Editing a nanobody against a MerR-type protein

The target is an HTH merR-type domain-containing protein from Micrococcales, possibly one domain of it: MVDVVDTTRTFSIGELARLAGVSVHTLRWYEAEGLFPRDVPRTSGGRRVYAHDSLAWLALLGRLRESGAPIALLREYAALVRAGSGNEAERLALLRAHERSLDAQIESLIACRQVIHDKAAGYQEALVARGLL

The starting binder is a 122-residue nanobody: QVQLAESGGGLVQAGGSLRLSCAASGRTDSALYMGWFRQAPGKERDFVAGIDVGDGDTYYADSVKGRFTITRDNYKNTLYLQMDSLKPEDTAVYYCKGLYYDPSLNEYLTVWGQGTLVTVSS

Computed backbone of the complex, before any changes:
């Protein structure tokens, strides 16, 4: 399933934060919210060790959050990935539900844009009629 | 809260048929997905068949395509698995699984049934 090239690469929390463009606090929060696809192991000294695919995962999370995916959805998605193979249809159903929510929002925004357009047209007519344009 | 209860398992000869049922109770109107998994002794749970409740698409593992049919009765909140042309390799405990959204908690929930044993003798 996953095409993994270098499985030996790991990141410290500081290195991962820098490369991903997020704070260390944000990474700790992601872990606390259950947003990682695997439990984050620690060294004997207590430091977090992030797997080779962590940077790509954070990029995906970032895109999903930008699209307005609620934390509850991201949490369940991460839990499905953490559970391993065999639940891809469930992941798809979850993402399709989010797509339908986005489609509804897009439709609402299109309607709102039309209301604003019509209102602006009304003011332009009024300004023309007054000779102010 | 959602509960799932499987039934219809039993002993059947190779080439025979069996129909599994999964009755859902509780808040069943928020389902996103329902499906069947199976676990043979000493093995992990494997996907068998699933249905996307939102758009009705169905999915099958390659090993069961053409032999098994998943259906859902929305009025009875019951998921079915019709199993035809059964093979000894289909012997397993079969589990029903559902993915639900709880708007009161703003959380997604995965729910499993307790399992029903299917034994296919040669």
């Amino acid at each position: 399933m996953v095409d993994v090239v270098d499985t030996t690469r790991t990141f410290s929390i500081g290195e991962l934060a820098r490369l991903a463009g997020v704070s260390v606090h944000t990474l700790r929060w992601y872990e606390a919210e259950g947003l990682f696809p695997r439990d984050v192991p620690r060294t004997s000294g207590g430091r977090r060790v992030y797997a080779h695919d962590s940077l790509a995962w954070l990029a995906l999370l970032g895109r999903l959050r930008e699209s307005g995916a609620p934390i509850a959805l991201l949490r369940e998605y991460a839990a499905l990935v953490r559970a391993g193979s065999g639940n891809e249809a469930e992941r798809l159903a979850l993402l399709r539900a989010h797509e339908r929510s986005l489609d509804a929002q897009i439709e609402s925004l299109i309607a709102c844009r039309q209301v604003i357009h019509d209102k602006a047209a009304g003011y332009q007519e009024a300004l023309v009629a007054r000779g102010l344009l | 809260q959602v509960q799932l209860a499987e039934s219809g398992g039993g002993l059947v000869q190779a080439g025979g048929s069996l129909r599994l049922s999964c009755a859902a109770s509780g808040r069943t109107d928020s389902a996103l997905y329902m499906g069947w998994f199976r676990q043979a002794p000493g093995k992990e749970r494997d996907f068998v068949a699933g249905i996307d409740v939102g758009d009705g698409d169905t999915y099958y593992a390659d090993s069961v395509k053409g032999r098994f049919t998943i259906t859902r009765d929305n009025y009875k909140n019951t998921l079915y698995l019709q199993m035809d042309s059964l093979k000894p390799e289909d012997t397993a405990v079969y589990y029903c699984k559902g993915l639900y959204y709880d708007p009161s908690l703003n959380e997604y929930l995965t729910v499993w049934g307790q399992g029903t044993l299917v034994t296919v003798s040669s």

The site is mostly helical, spanning target residues A72 to R100 and including a loop residue, G86. It mixes alanines and leucines with charged side chains such as E76, E90 and R96. Numbering runs sequentially along each chain, without an antibody scheme.

All structures and binding outcomes here are computer predictions, and none was measured. Each mutant carries edits to the nanobody and is compared with the parent, the best design so far.

Q: What does Y108W do in CDR3?

A: Computed binding goes down. The parent's Y108 rests against target A72, L73, E76 and L94, while the mutant cannot be placed with confidence. Tryptophan is still aromatic, but its larger ring may not fit this patch.

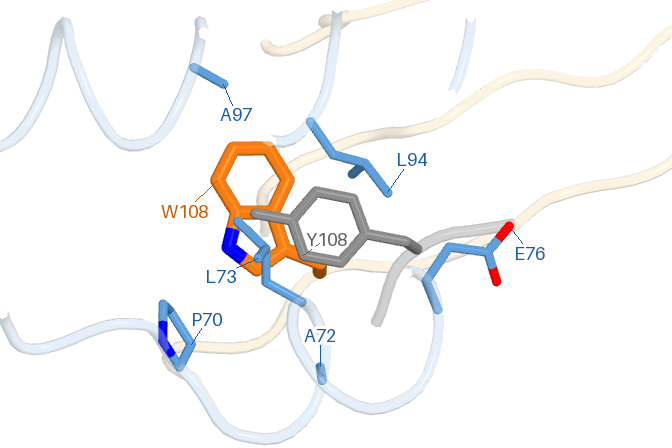
Y108W near target A72, L73, E76 and L94, with the old side chain gray, the new one orange and target residues blue. Only one of the repeated predictions is pictured each time, with dashes for its possible hydrogen bonds; the text goes by what most predictions agree on, which may be fewer bonds.

Q: What follows from Y33R/L99R, in CDR1 and CDR3?

A: The modelled interaction gets weaker, and no reliable pose emerges. In the parent, Y33 lies against target A89 and E90, and L99 against target E76 and L94. Arginines could in principle pair with those glutamates, but may sacrifice packing. Either edit could be responsible.

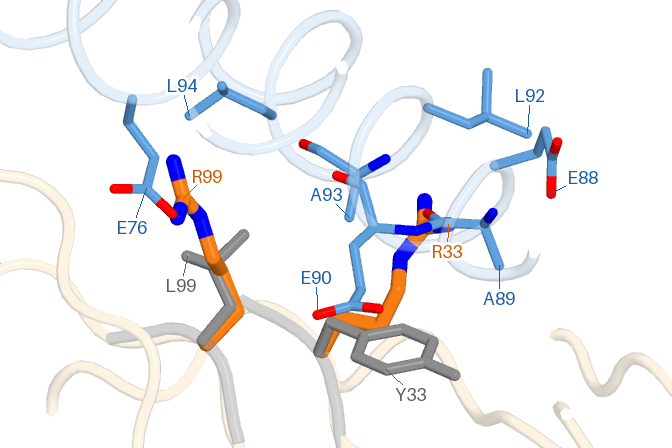
Y33R/L99R overlaid on the parent's pose, near target E76, A89, E90 and L94.

Q: How does K97L in CDR3 fare?

A: It is predicted to be harmful. The nanobody's K97 packs against target E90 and forms a salt bridge with it. Leucine offers hydrocarbon but no charge, which plausibly explains why the mutant's placement becomes uncertain.

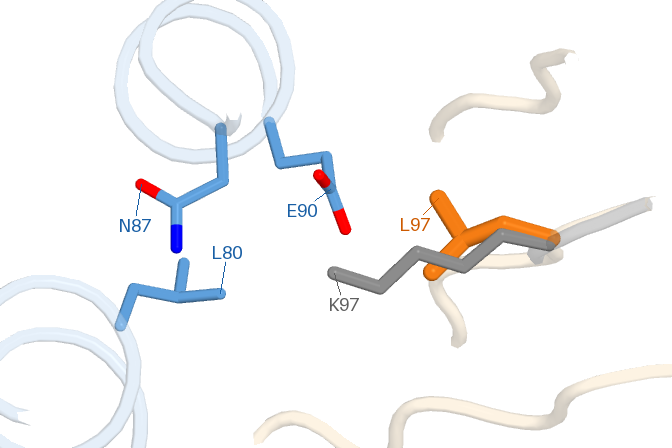
K97L overlaid on the parent's pose, near target L80, N87 and E90.

Q: What happens with Y33T/D52W/D55E/Y59Q?

A: Computed binding falls, with no dependable pose. The parent's CDR2 gathers around target R96: D52 and D55 form salt bridges to it, and Y59 hydrogen-bonds to it while touching target A89 and L92. The mutant reshapes this cluster and removes the ring at 33, so no single cause can be identified.

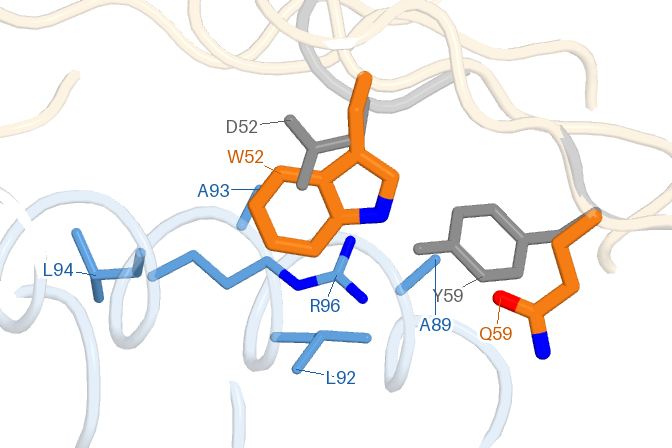
D52W and Y59Q overlaid on the parent's pose, near target A89, L92, A93 and R96.

Q: What is the effect of Y33S/E107Y?

A: The modelled interaction weakens and the pose is unresolved. The parent's E107, in CDR3, only grazes target A72 and R75. Serine at 33 is too small to replace a ring's packing on target A89 and E90, making it the likelier culprit, though it is not isolated.

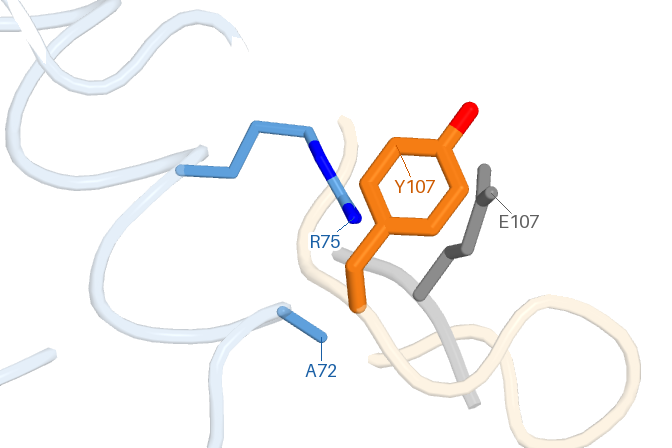
E107Y overlaid on the parent's pose, near target A72 and R75.

Q: How does Y33F/Y59F/K97R/Y108R compare?

A: The set is predicted to be harmful, and the mutant has no trustworthy placement. Both phenylalanines keep a ring, but F59 cannot make the hydrogen bond to target R96. R97 keeps a positive charge, while R108 replaces a ring with a charge beside target L73 and L94. These effects cannot be separated here.

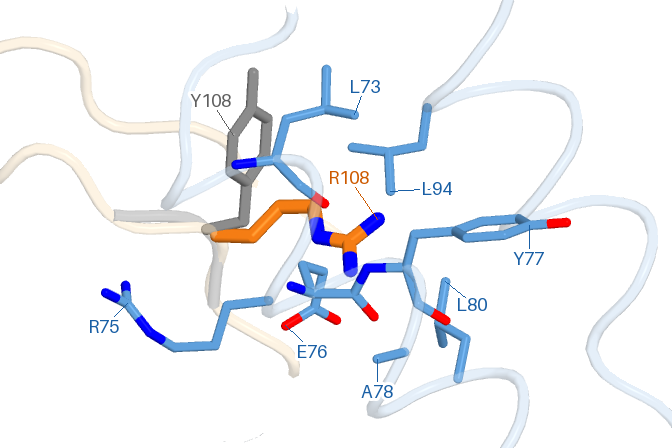
Y108R overlaid on the parent's pose, near target L73, E76 and L94.

Q: What does K97Q do?

A: Computed binding drops, and the docking is again uncertain. Glutamine can hydrogen-bond but cannot form lysine's salt bridge to target E90. With both a polar and a nonpolar neutral replacement faring worse, charge appears to matter at 97.

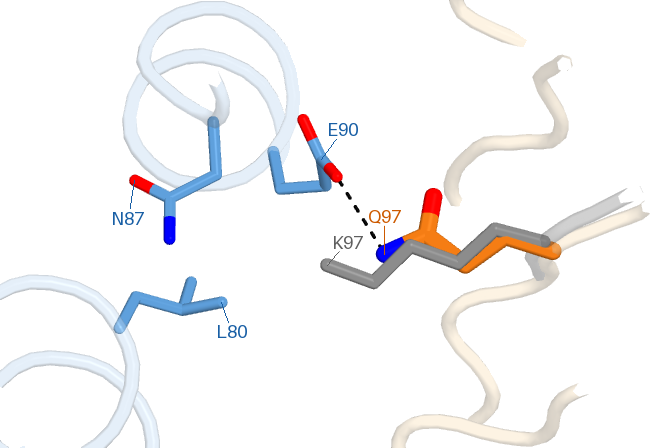
K97Q near target L80, N87 and E90.

Q: What comes of Y33N/D57V?

A: The modelled interaction gets weaker, without a settled pose. The edits remove the ring facing target A89 and E90, along with the salt bridge from D57 in CDR2 to target R96. Either loss could account for the result.

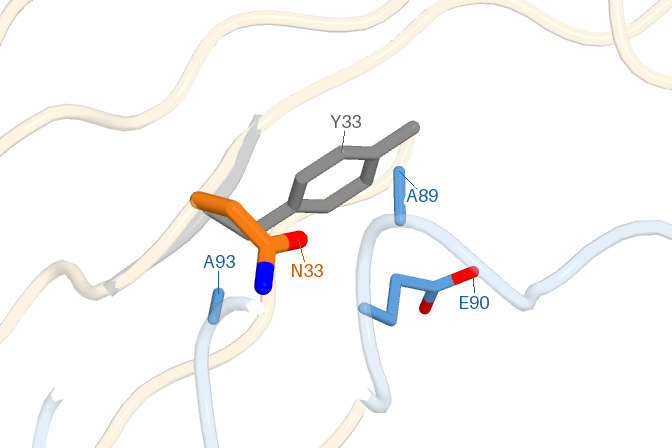
Y33N overlaid on the parent's pose, near target A89, E90 and A93.

Q: How does L99R fare alone?

A: It is predicted to be harmful, leaving the binder's position in doubt. This edit is therefore damaging even without Y33R. Leucine's packing on target E76 and L94 apparently counts for more than a possible charge pair with the nearby glutamates.

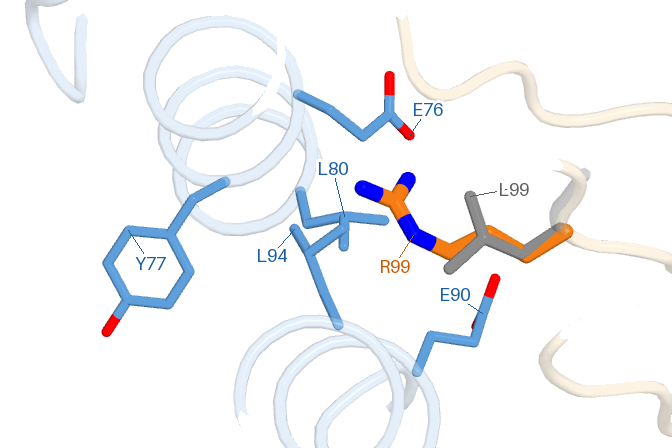
L99R overlaid on the parent's pose, near target E76, E90 and L94.

Q: What happens with V53T/K97R?

A: Computed binding goes up, and this mutant becomes the parent. R97 keeps lysine's packing and salt bridge with target E90, while position 53 in CDR2 makes no lasting contact before or after. Elsewhere, the nanobody loses D55's packing on target R96 and T110's hydrogen bond to target E76. The contacts do not explain the gain, though arginine's broad charged group may suit the glutamate better.

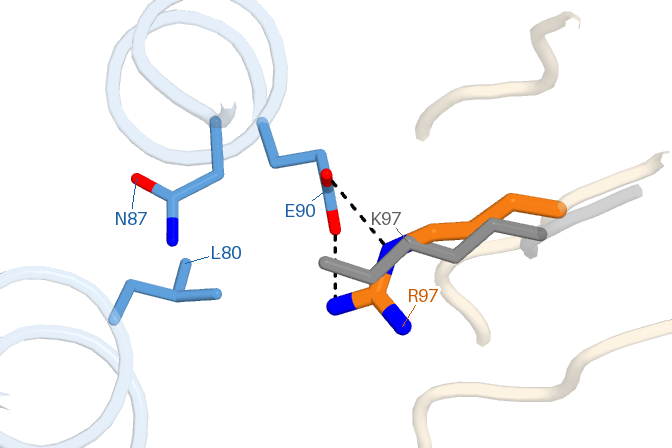
K97R near target L80, N87 and E90.

Q: What does Y33F do alone?

A: The modelled interaction gets stronger, so F33 is carried forward. It packs on target A89 and E90 just as tyrosine did, suggesting that the ring is useful and the hydroxyl dispensable. The earlier setback with Y33F/Y59F/K97R/Y108R now points toward Y59F, Y108R or the combination.

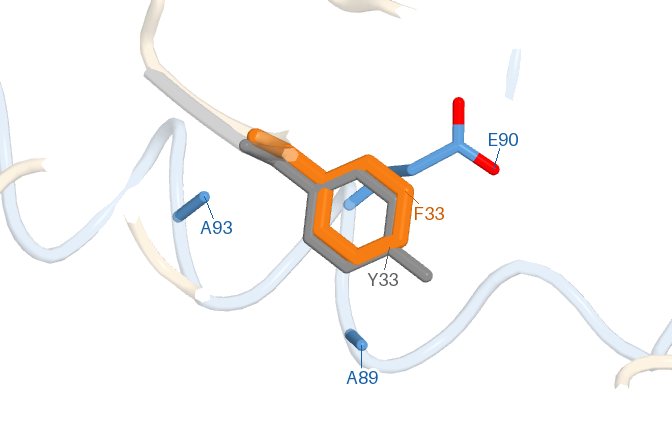
Y33F near target A89, E90 and A93.

Q: What is the effect of L32Y/G54L/E107R/Y108L?

A: Computed binding falls sharply, and no convincing pose is found. Three of the replaced residues only brush the target: L32 at A93, L94 and A97, G54 at R100, and E107 at A72. Y108 is well packed, so losing its ring is a reasonable suspect, but added bulk at 32 or 54 or the charge reversal at 107 could also contribute.

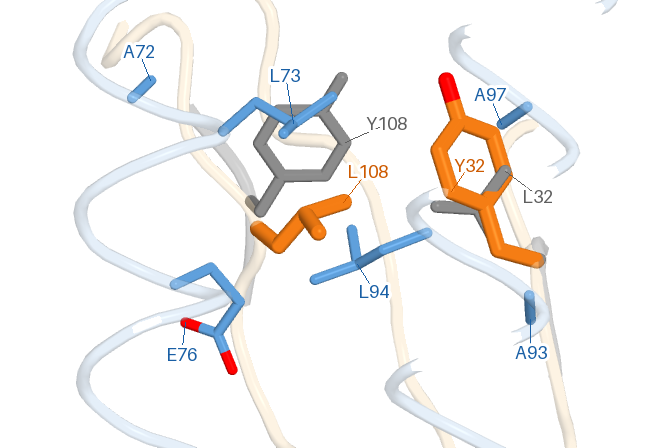
Y108L and L32Y overlaid on the parent's pose, near target A72, L73, E76, L94 and A97.

Q: How does L32I in CDR1 compare?

A: It is predicted to be harmless but no real help, and the parent stays. Isoleucine packs on target A93 and L94, which leucine only skimmed. The nanobody's F33 also reaches target A93 and its D52 gains a salt bridge to target R100, while its L99 loses packing on target E90. Extra contacts need not add up to better predicted binding.

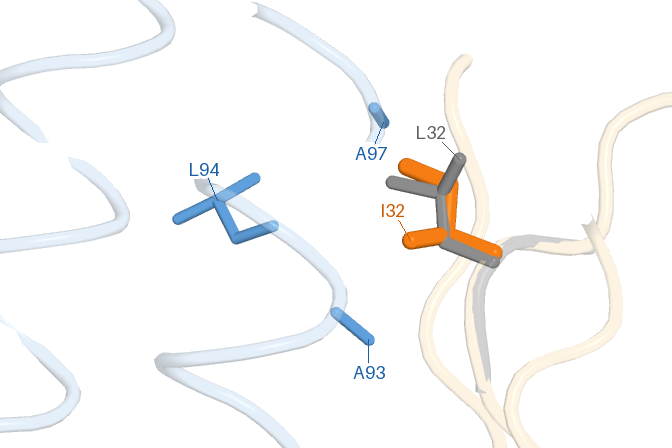
L32I near target A93, L94 and A97.

Q: What follows from S30T/N106D?

A: Computed binding is essentially unchanged, so neither edit is kept. Position 30 in CDR1 has no stable contact, and 106 in CDR3 just brushes target A72 with either side chain. The nanobody's L99 loses its packing on target E90, at little apparent cost.

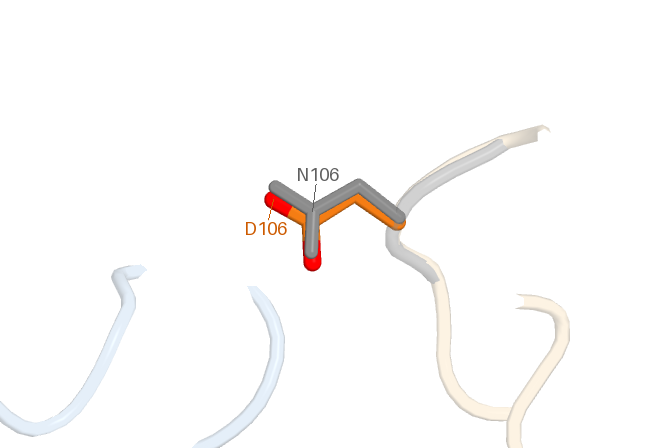
N106D, with no target residue close enough to be drawn.

Q: What happens with T53V/N106D?

A: The modelled interaction stays about level, and the parent is retained. Position 53 still makes no consistent contact, and D106 remains at the fringe of target A72. Since restoring valine seems to matter little, K97R probably supplied the earlier gain from V53T/K97R.

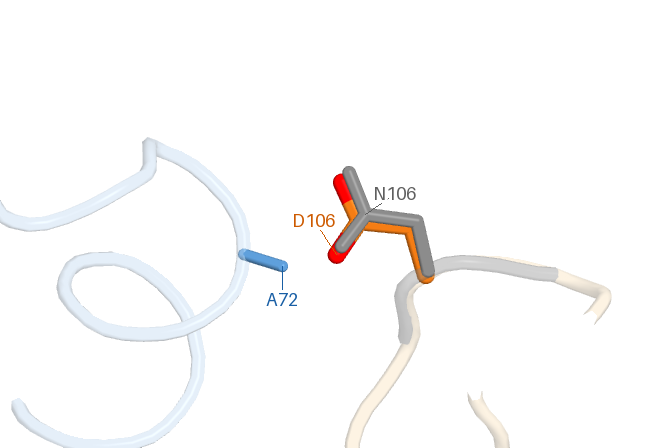
N106D near target A72.

Q: What does Y108D do?

A: Computed binding goes down steeply. The nanobody adopts a different pose, with D108 forming salt bridges to target R28 and R48, outside the original site. Aspartate lacks the ring that covered target A72, L73 and L94 and would likely repel target E76. The new salt bridges evidently do not compensate.

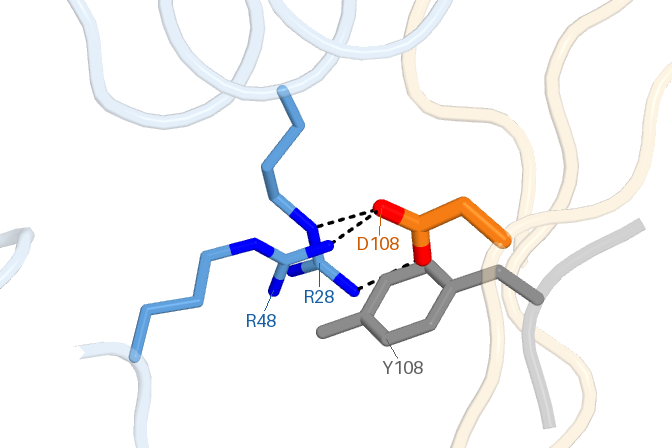
Y108D near target R28 and R48, with the parent overlaid on the mutant's pose.

Q: How does A31I/D52L/P103S/N106D fare?

A: The set is predicted to be helpful, and this mutant becomes the parent. D52 touched target A93 and formed a salt bridge to target R96, whereas L52 packs on target L92, A93 and R96. The nanobody's D55 and D57 still pair with that arginine, although its Y59 loses contact with target A89. Positions 31 and 103 make no steady contact, and 106 stays marginal. Hydrophobic packing by L52 is the likeliest source of the gain, but no mutant isolates it.

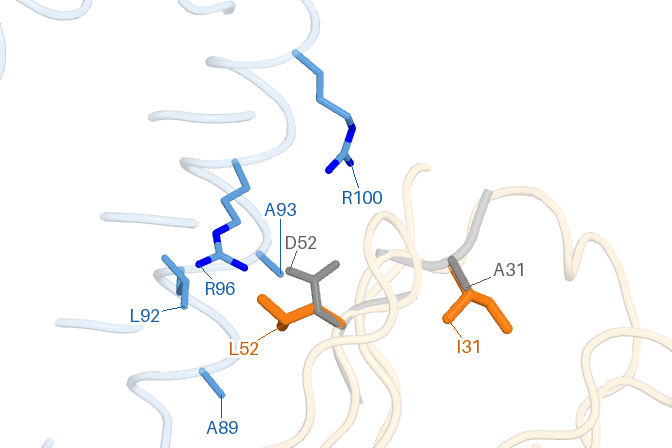
D52L and A31I, with target L92, A93, R96 and R100.

The best design overall carries A31I/Y33F/D52L/V53T/K97R/P103S/N106D. Its computed binding is far better than the starting design's, and its interface is predicted with moderate confidence.

The final sequence is: QVQLAESGGGLVQAGGSLRLSCAASGRTDSILFMGWFRQAPGKERDFVAGILTGDGDTYYADSVKGRFTITRDNYKNTLYLQMDSLKPEDTAVYYCRGLYYDSSLDEYLTVWGQGTLVTVSS

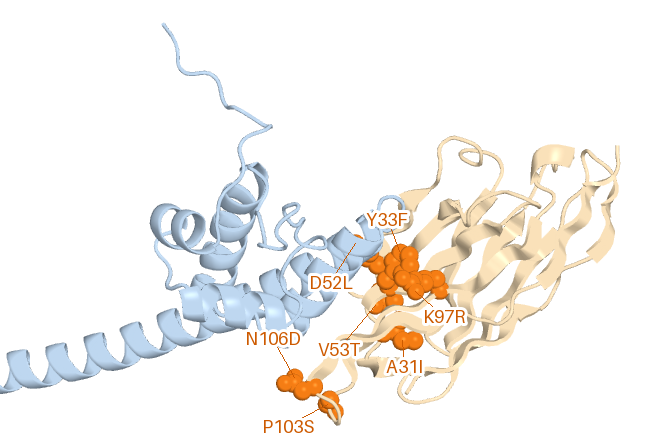
The final complex, with the target pale blue, the binder pale orange and side chains that differ from the start as orange spheres.

For this target, the predictions favor nonpolar packing on the helices, supported by well-placed charges. In CDR3, they favor arginine at 97 against target E90, leucine at 99 against target E90 and L94, and tyrosine at 108 over target A72, L73, E76 and L94. In CDR1, phenylalanine at 33 suits target A89 and E90. In CDR2, the favored arrangement has L52 on target L92, A93 and R96, Y59 on target L92, and aspartates at 55 and 57 paired with target R96, though these positions were only edited in combinations.

The predictions argue against a neutral residue at 97, arginine at 99, and tryptophan or aspartate at 108. Every mutant that removed the ring at 33 also fared worse, always with other edits present. Modest changes at 30, 32, 53 and 106 appear to matter little.